# Designing a minibinder against lumazine synthase

The starting design is an 86-residue helical minibinder that lays its first two helices against 6,7-dimethyl-8-ribityllumazine synthase from Balneolaceae. Everything here, structures and outcomes alike, is predicted by computation, and nothing is measured in an assay.

Target: MKNHRTLKASVEDPDSTIGIVVAKWNSFITDELLAGALEVLHQKGIEDERVVVVRCPGAYEIPFIARQLLPKVDGVITLGAVIRGDTPHFHYVCDAANRGITELNIQGNKPVVFGVLTTDNIEQAQQRAGIVESGKGNKGAEAALALLEMIDLNHQISQL

Starting design: GLRAELRAAQLAALFLLRLYAQKARAGGMSEDDINYGVNLAYDATKDPSYEDAAVEQLKKVLSEEDLETYKAVAARIRELKRRLRQ

The predicted pose of the binder on its target:
Amino acid sequence: MKNHRTLKASVEDPDSTIGIVVAKWNSFITDELLAGALEVLHQKGIEDERVVVVRCPGAYEIPFIARQLLPKVDGVITLGAVIRGDTPHFHYVCDAANRGITELNIQGNKPVVFGVLTTDNIEQAQQRAGIVESGKGNKGAEAALALLEMIDLNHQISQL
Amino acid sequence: GLRAELRAAQLAALFLLRLYAQKARAGGMSEDDINYGVNLAYDATKDPSYEDAAVEQLKKVLSEEDLETYKAVAARIRELKRRLRQ
């Protein structure tokens, strides 16, 4: 095949509008995830007025808020931290967030990026939120980059 | 500058909370109780109305020296945030 088209994402689209849903529970982690995401958006030229941040009680509530944002934005970053406790609650919250975000992507036409940490302890969460040197970076920053790529790919696909 | 000082104070608070969690776990505290204490102590760095309750949790595990450091760091975070809003 000599003439196939390879789409390459650009992450610099200052006209995009971005939704962010961030869980309030475990704010010592999610504040850092949000900071990482916002820094990426700023570095990529997204103006403050094009970013809508909504805080919700916990990760369980993320899919609902993300769904409410989708008509208003070009894509949504979801940020949360679910840290394993003593009961099965951890698994139910992880399942709800994962299934809900997956469903929004399958049934919709705008990307929703999974930036929800699911860890066994606080140290693992801090390692992935840019709080400690770990080589694991900031998953909120990574989610923001992924969203910008997905928005651009979605747009390019629409132009086919 | 003030933003760098705020970031350093925030990292110091997060280190103390990690130290608390490690020592609490080694002492047999449940993960739910550890997580409660960490969330409470972090919230207190933003809202001083939680500080007395946070100190009660932290003192179960932290040395008096580390506890005094936490109080100083929390107060510094609140003062730096106040100055940045001006």
């Amino acid at each position: 095949m000599k003439n196939h088209r390879t789409l390459k994402a650009s992450v610099e689209d200052p006209d995009s509008t971005i939704g962010i849903v961030v869980a309030k529970w475990n704010s010592f982690i999610t504040d850092e995830l949000l900071a990482g995401a916002l820094e990426v958006l700023h570095q990529k030229g997204i103006e403050d007025e094009r970013v809508v941040v909504v805080r919700c009680p916990g990760a369980y509530e993320i899919p609902f808020i993300a769904r409410q944002l989708l008509p208003k934005v070009d894509g949504v970053i979801t940020l949360g931290a679910v840290i394993r406790g003593d009961t099965p609650h951890f698994h139910y919250v992880c399942d709800a967030a994962n299934r809900g975000i997956t469903e929004l992507n399958i049934q919709g036409n705008k990307p929703v990026v999974f930036g929800v940490l699911t860890t066994d302890n606080i140290e693992q969460a801090q390692q992935r939120a840019g709080i400690v040197e770990s080589g694991k970076g900031n998953k909120g920053a990574e989610a923001a980059l992924a969203l910008l790529e997905m928005i651009d790919l979605n747009h390019q696909i629409s132009q086919l | 500058g003030l933003r760098a000082e705020l970031r350093a104070a925030q990292l110091a608070a997060l280190f103390l909370l990690r130290l608390y969690a490690q020592k609490a776990r080694a002492g047999g505290m449940s993960e739910d109780d550890i997580n409660y204490g960490v969330n409470l102590a972090y919230d207190a760095t933003k809202d001083p109305s939680y500080e007395d309750a946070a100190v009660e949790q932290l003192k179960k595990v932290l040395s008096e020296e580390d506890l005094e450091t936490y109080k100083a760091v929390a107060a510094r975070i609140r003062e730096l945030k106040r100055r940045l809003r001006q």

In binder helix 1, Arg7 forms a salt bridge with target Glu32, Leu14 rests against target Phe28, Glu32 and Ile131, and Arg18 hydrogen-bonds to target Gln126. Binder Ser30, Glu31 and Asp32, where helix 2 begins, meet the target loop around Asp86. Further along, binder Val38, Asn39 and Tyr42 cover target Phe28 and its neighbours, while binder Lys46 pairs with target Asp31.

Each candidate carries substitutions in the parent, meaning the best binder so far, and is compared with it.

## Along helix 2

What happens with Asn35→Tyr and Tyr42→Val?

Result: The candidate ranks far worse, and cannot be placed reliably on the target. In the parent, binder Asn35 only grazes target Ile83 and Ile122, whereas Tyr42 lies over target Ser27, Phe28 and Asp31, hydrogen-bonding to the last. Valine lacks that reach, though added bulk at 35 could also matter.

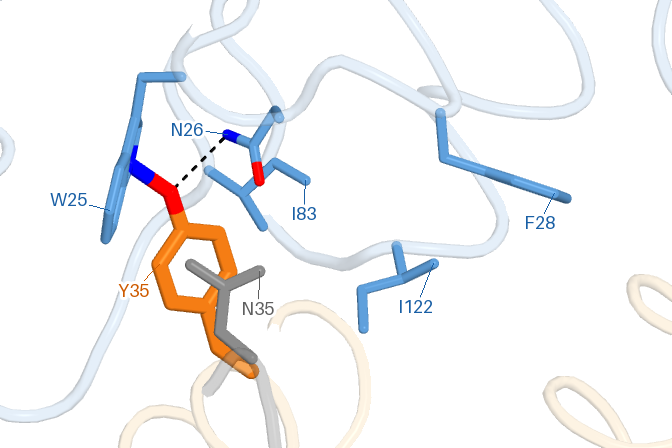
Asn35→Tyr near target Ile83 and Ile122, with the old side chain gray, the new one orange and target residues blue. The close-ups each come from a single predicted structure, whose polar contacts are dashed; only those that persist from model to model count as bonds in the text.

How do Tyr42→Leu and Lys46→Asn fare?

Result: The predicted effect is strongly negative, and the binding position is uncertain. Leucine has no hydroxyl and asparagine no charge, so both the hydrogen bond and the salt bridge to target Asp31 are probably forfeited.

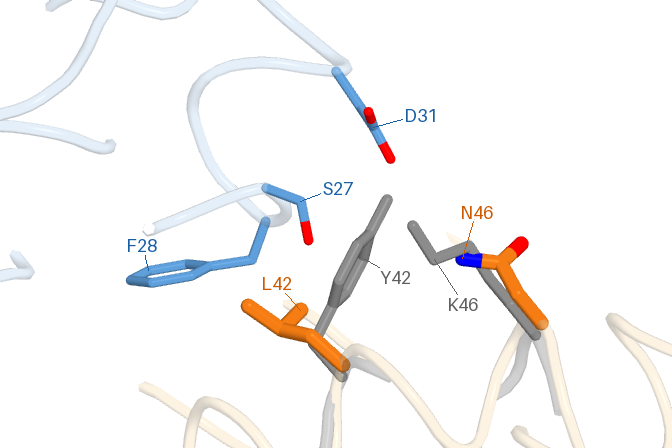
Tyr42→Leu and Lys46→Asn, laid onto the parent's pose, beside target Ser27, Phe28 and Asp31.

What about Asp32→Gln with Lys46→Gly?

Result: The pair is expected to reduce affinity. Binder Gln32 still touches target Asp86 but loses aspartate's hydrogen bonds to it, and Gly46 gives up the salt bridge. Binder Arg18 gains contact with target Val132, but both it and Leu14 lose hydrogen bonds to target Gln126.

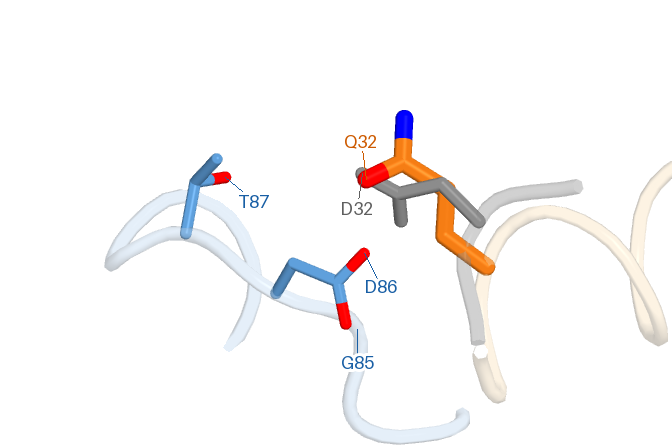
Asp32→Gln beside target Gly85, Asp86 and Thr87.

And Arg25→Asn with Tyr42→Leu?

Result: This is predicted to be very damaging, and no dependable pose emerges. Binder Arg25 merely brushes target Asn121, making Tyr42 the likelier cause. Every replacement of its ring so far accompanies a steep fall, although always alongside another substitution.

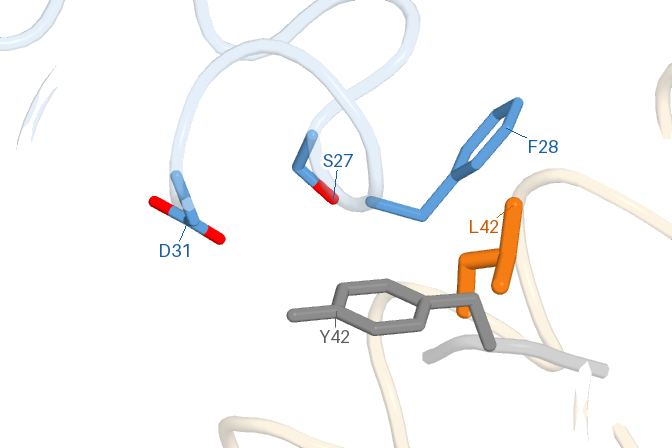
Tyr42→Leu with target Ser27, Phe28 and Asp31.

## Facing the target's loops

What do Glu31→Asp and Leu58→Phe do?

Result: The candidate ranks better and becomes the parent. Binder Asp31 keeps glutamate's contact with target Gly85 and backbone hydrogen bond to target Asp86, despite now sitting near that like charge. Phe58, in helix 3, makes no lasting target contact. Elsewhere, binder Leu17 reaches target Phe28 and binder Asn35 hydrogen-bonds to the backbone of target Arg84. A subtle shift in fit may explain the gain, but neither substitution can claim it alone.

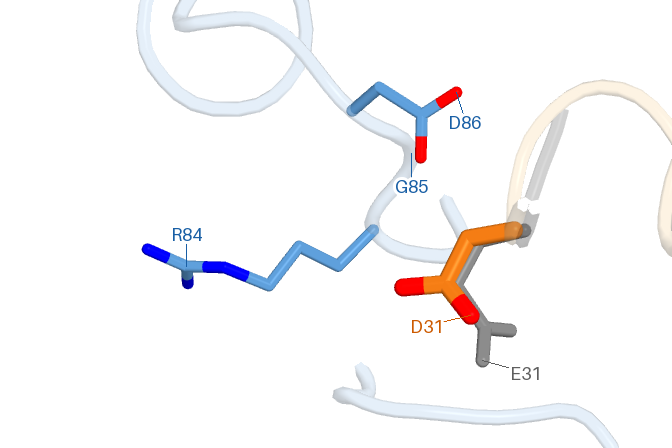
Glu31→Asp beside target Arg84, Gly85 and Asp86.

How does the new parent take Asp31→Phe and Asn39→Tyr?

Result: The predicted effect is sharply negative, leaving the pose unresolved. Binder Asn39 normally sits against target Trp25 and hydrogen-bonds to both backbone and side chain of target Asn26. A large ring is unlikely to reproduce that geometry, and Phe31 may add crowding.

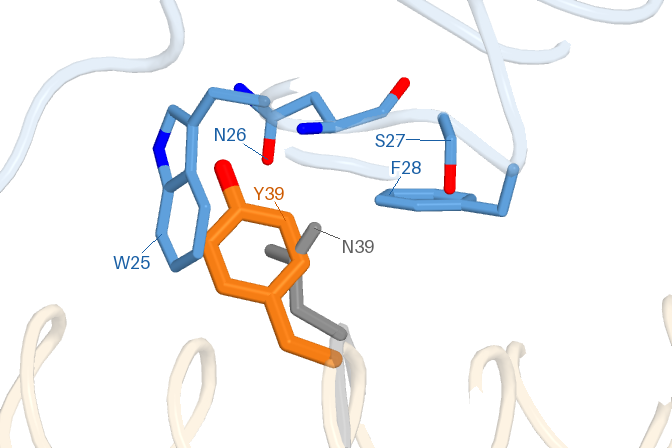
Asn39→Tyr, laid onto the parent's pose, near target Trp25, Asn26 and Phe28.

What follows from Asn35→Trp and Asn39→Gln?

Result: It ranks much worse, with no trustworthy placement. Glutamine keeps the amide but adds a carbon, which may overshoot target Asn26. Tryptophan, meanwhile, replaces the small side chain that bonded to the backbone of target Arg84.

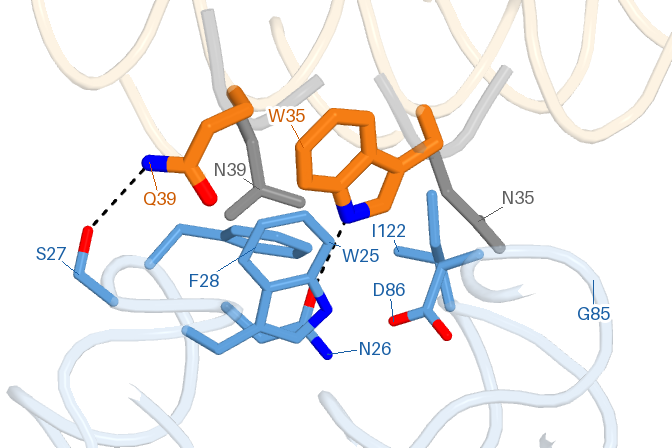
Asn35→Trp and Asn39→Gln among target Trp25, Asn26, Phe28 and Asp86.

What is the effect of Asp31→Pro and Asp32→Tyr?

Result: Affinity is expected to fall. Binder Pro31 touches target Gly85 and Asp86 but has no backbone NH to donate, and Tyr32 only skims them. Both positions lose their hydrogen bonds to target Asp86, which apparently outweighs any relief from charge repulsion.

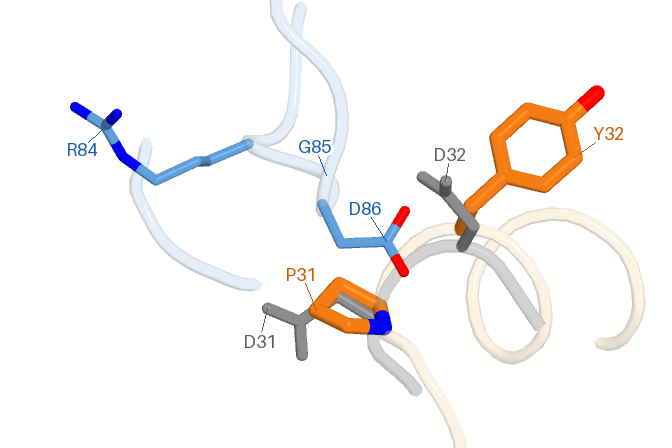
Asp31→Pro and Asp32→Tyr beside target Arg84, Gly85 and Asp86.

And Arg7→Met with Asn39→Leu?

Result: These are predicted to be highly damaging, and the binder's position is unclear. Methionine cannot form the salt bridge to target Glu32, nor can leucine's side chain hydrogen-bond to target Asn26. Either loss could be responsible.

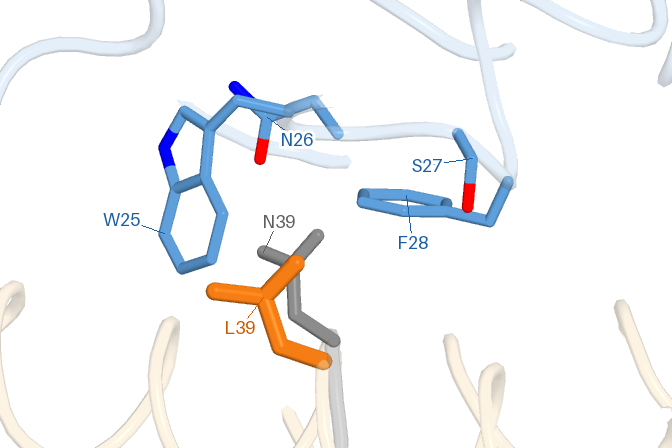
Asn39→Leu, laid onto the parent's pose, near target Trp25, Asn26 and Phe28.

## Helix 1 and the supporting framework

What comes of Tyr20→Phe and Leu67→Phe?

Result: The predicted effect is positive, and this candidate is the new parent. Neither position, in helices 1 and 4, holds a contact with the target before or after, and binder Leu17 loses its contact with target Phe28. The interface does not explain the gain; better packing within the binder is one possibility.

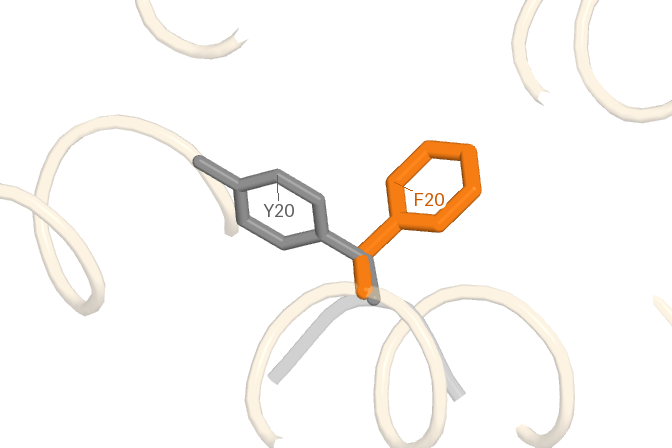
Tyr20→Phe, with no target residue close enough to draw.

How about Leu17→Met and Asp31→Glu?

Result: The candidate ranks worse. Binder Glu31 keeps its contact with target Gly85 and backbone bond to target Asp86, and Met17, like the leucine, stays clear of the target. Binder Leu14 loses contact with target Glu32, so helix 1 may have shifted.

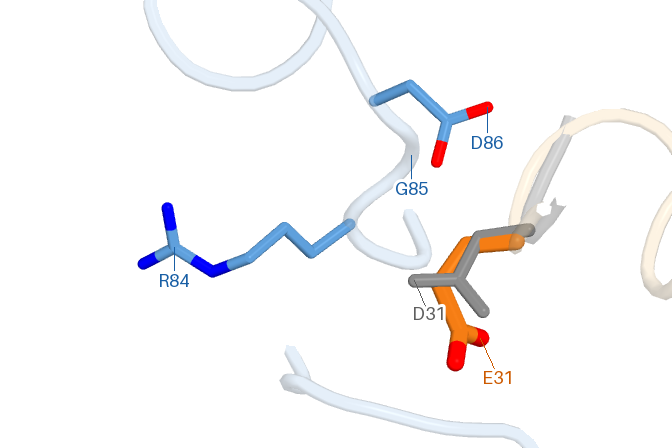
Asp31→Glu beside target Arg84, Gly85 and Asp86.

What do Ala21→Pro and Ile34→Gln bring?

Result: They are expected to reduce affinity greatly. Both original residues lightly touch target Ile122; Pro21 now presses against it, while Gln34 loses touch. Proline probably distorts helix 1, and a polar residue at 34 may weaken the binder's own packing.

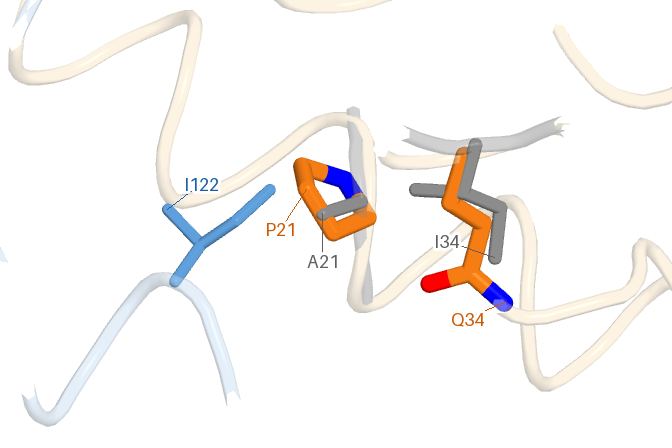
Ala21→Pro and Ile34→Gln near target Ile122.

Where do Gln22→Arg and Asp31→Met leave the design?

Result: They are predicted to be tolerated, with no clear gain, so the parent stays. Binder Arg22 turns a hydrogen bond with target Glu123 into a salt bridge. Met31 adds contact with target Arg84 and keeps the backbone bond to target Asp86, which needs no particular side chain.

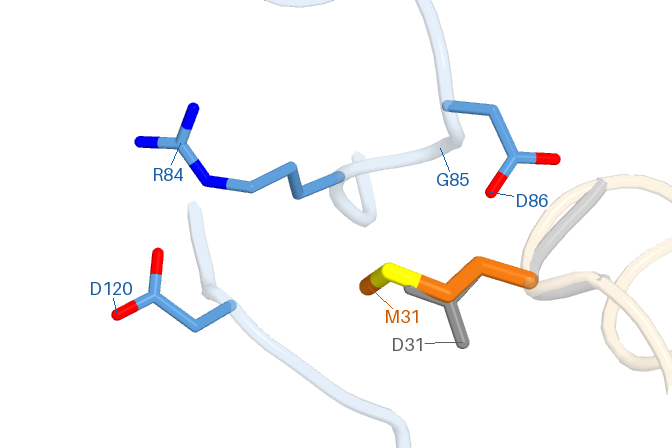
Asp31→Met near target Arg84, Gly85, Asp86 and Asp120.

## Helix 1 and the turn into helix 2

What happens with Leu14→Ile and Ser30→His?

Result: This candidate ranks far worse. Binder Ile14 still touches target Glu32 and Ile131 but loses target Phe28 and the backbone bond to target Gln126, perhaps because it branches closer to the backbone. His30 loses serine's hydrogen bond to target Asp86. Binder Arg18 and Asn35 also lose hydrogen bonds.

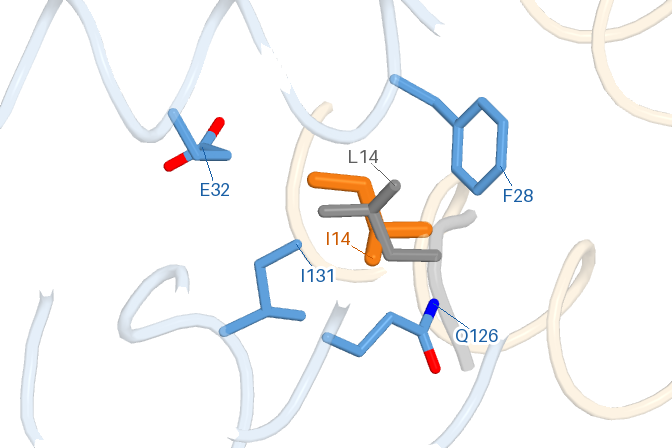
Leu14→Ile among target Phe28, Glu32, Gln126 and Ile131.

What about Ala12→Phe with Asp31→Glu?

Result: The predicted effect is neutral, and the parent is kept. Binder position 12 stays off the target, while Glu31 loses contact with target Gly85 but keeps its backbone bond. Binder Asn35 switches its hydrogen bond from target Arg84 to target Asn26.

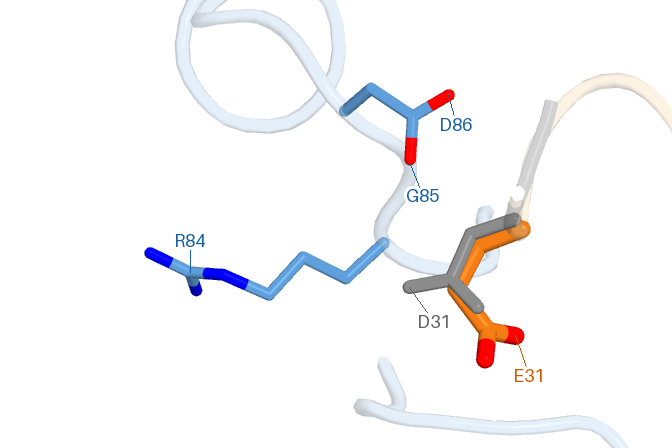
Asp31→Glu with target Arg84, Gly85 and Asp86.

How do Arg7→Tyr and Tyr36→Asp compare?

Result: A large loss of affinity is predicted. Binder Tyr7 drops the salt bridge to target Glu32 and finds no substitute, while position 36 grazes target Trp25 either way. As with Met7, the missing positive charge is a plausible but unisolated cause.

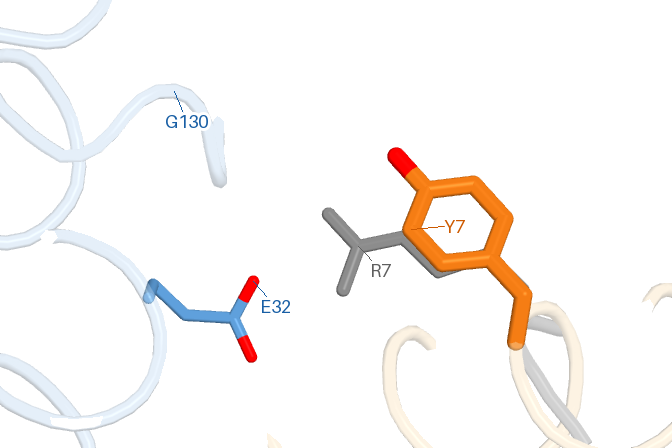
Arg7→Tyr near target Glu32 and Gly130.

And Ser30→Met with Asp31→Ser?

Result: The pair is predicted to be severely damaging, and the pose is left in doubt. Methionine removes the hydroxyl that bonded to target Asp86. Since binder position 31 accepts some variety and His30 also accompanies a steep fall, Ser30 is the likelier culprit.

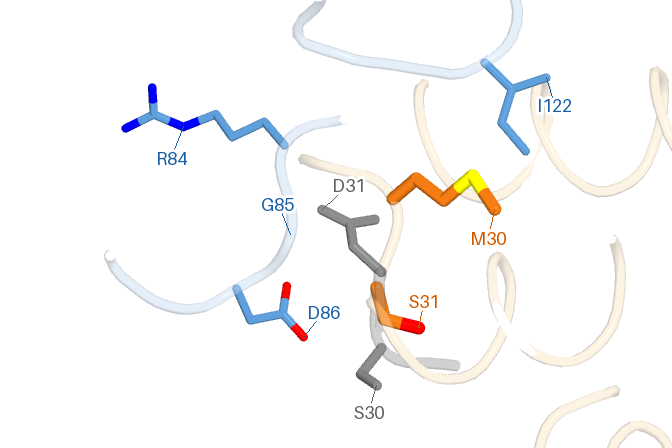
Ser30→Met and Asp31→Ser near target Arg84, Gly85, Asp86 and Ile122.

What do Asp31→Glu and Ala54→Phe change?

Result: The candidate ranks about level with the parent, which stays. Binder Glu31 keeps its hold on target Gly85 and Asp86, and Phe54 lies off the interface. Binder Asn35 trades target Arg84 for bonds to target Trp25 and Asn26. Two neutral candidates containing Glu31 suggest that Met17 contributed to the earlier decline.

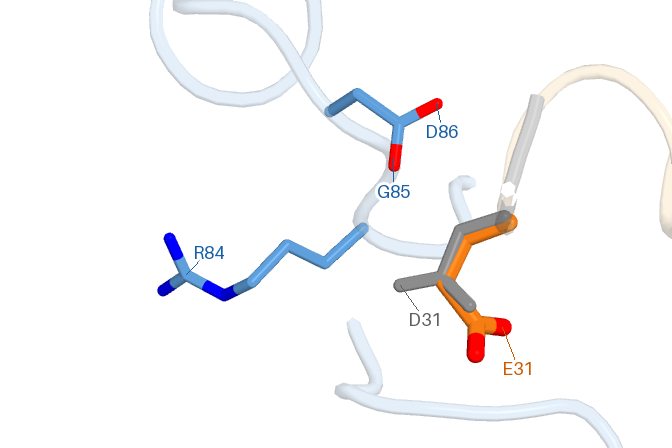
Asp31→Glu facing target Arg84, Gly85 and Asp86.

## What this target wants from a binder

The best design carries Tyr20→Phe, Glu31→Asp, Leu58→Phe and Leu67→Phe. It ranks far better than the start, with a confidently predicted interface.

Final design: GLRAELRAAQLAALFLLRLFAQKARAGGMSDDDINYGVNLAYDATKDPSYEDAAVEQFKKVLSEEDFETYKAVAARIRELKRRLRQ

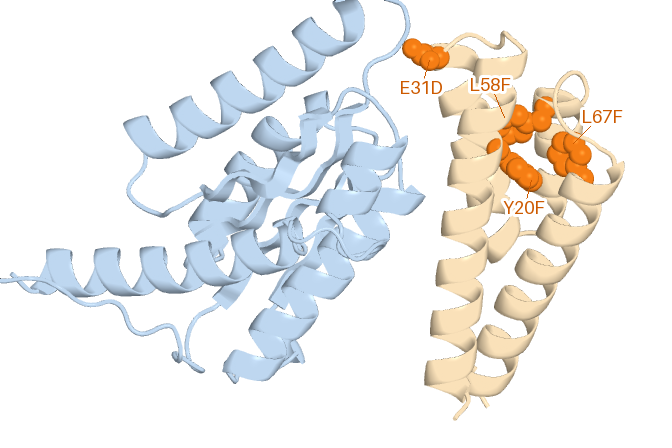
The final complex, with the target pale blue, the binder pale orange and side chains that differ from the start as orange spheres.

Because the substitutions come in pairs, preferences at single positions are inferences. The predictions favor covering target Phe28 with binder Leu14, Val38 and Tyr42, the tyrosine also bonding to target Asp31. They favor positive residues at binder 7 and 46, opposite target Glu32 and Asp31, and retain binder Arg18 against target Gln126.

At the target's loops, the predictions favor small polar side chains: binder Asn39 for target Asn26, binder Asn35 nearby, and binder Ser30 and Asp32 for target Asp86. Binder position 31 accepts Asp, Glu or Met, each keeping the backbone hydrogen bond.

Avoid bulky or nonpolar replacements for those small polar residues, aliphatic ones for Tyr42, and proline at binder 21 or 31. With the interface preserved, the predicted gains come with modest changes, mostly phenylalanines that make no steady contact with the target.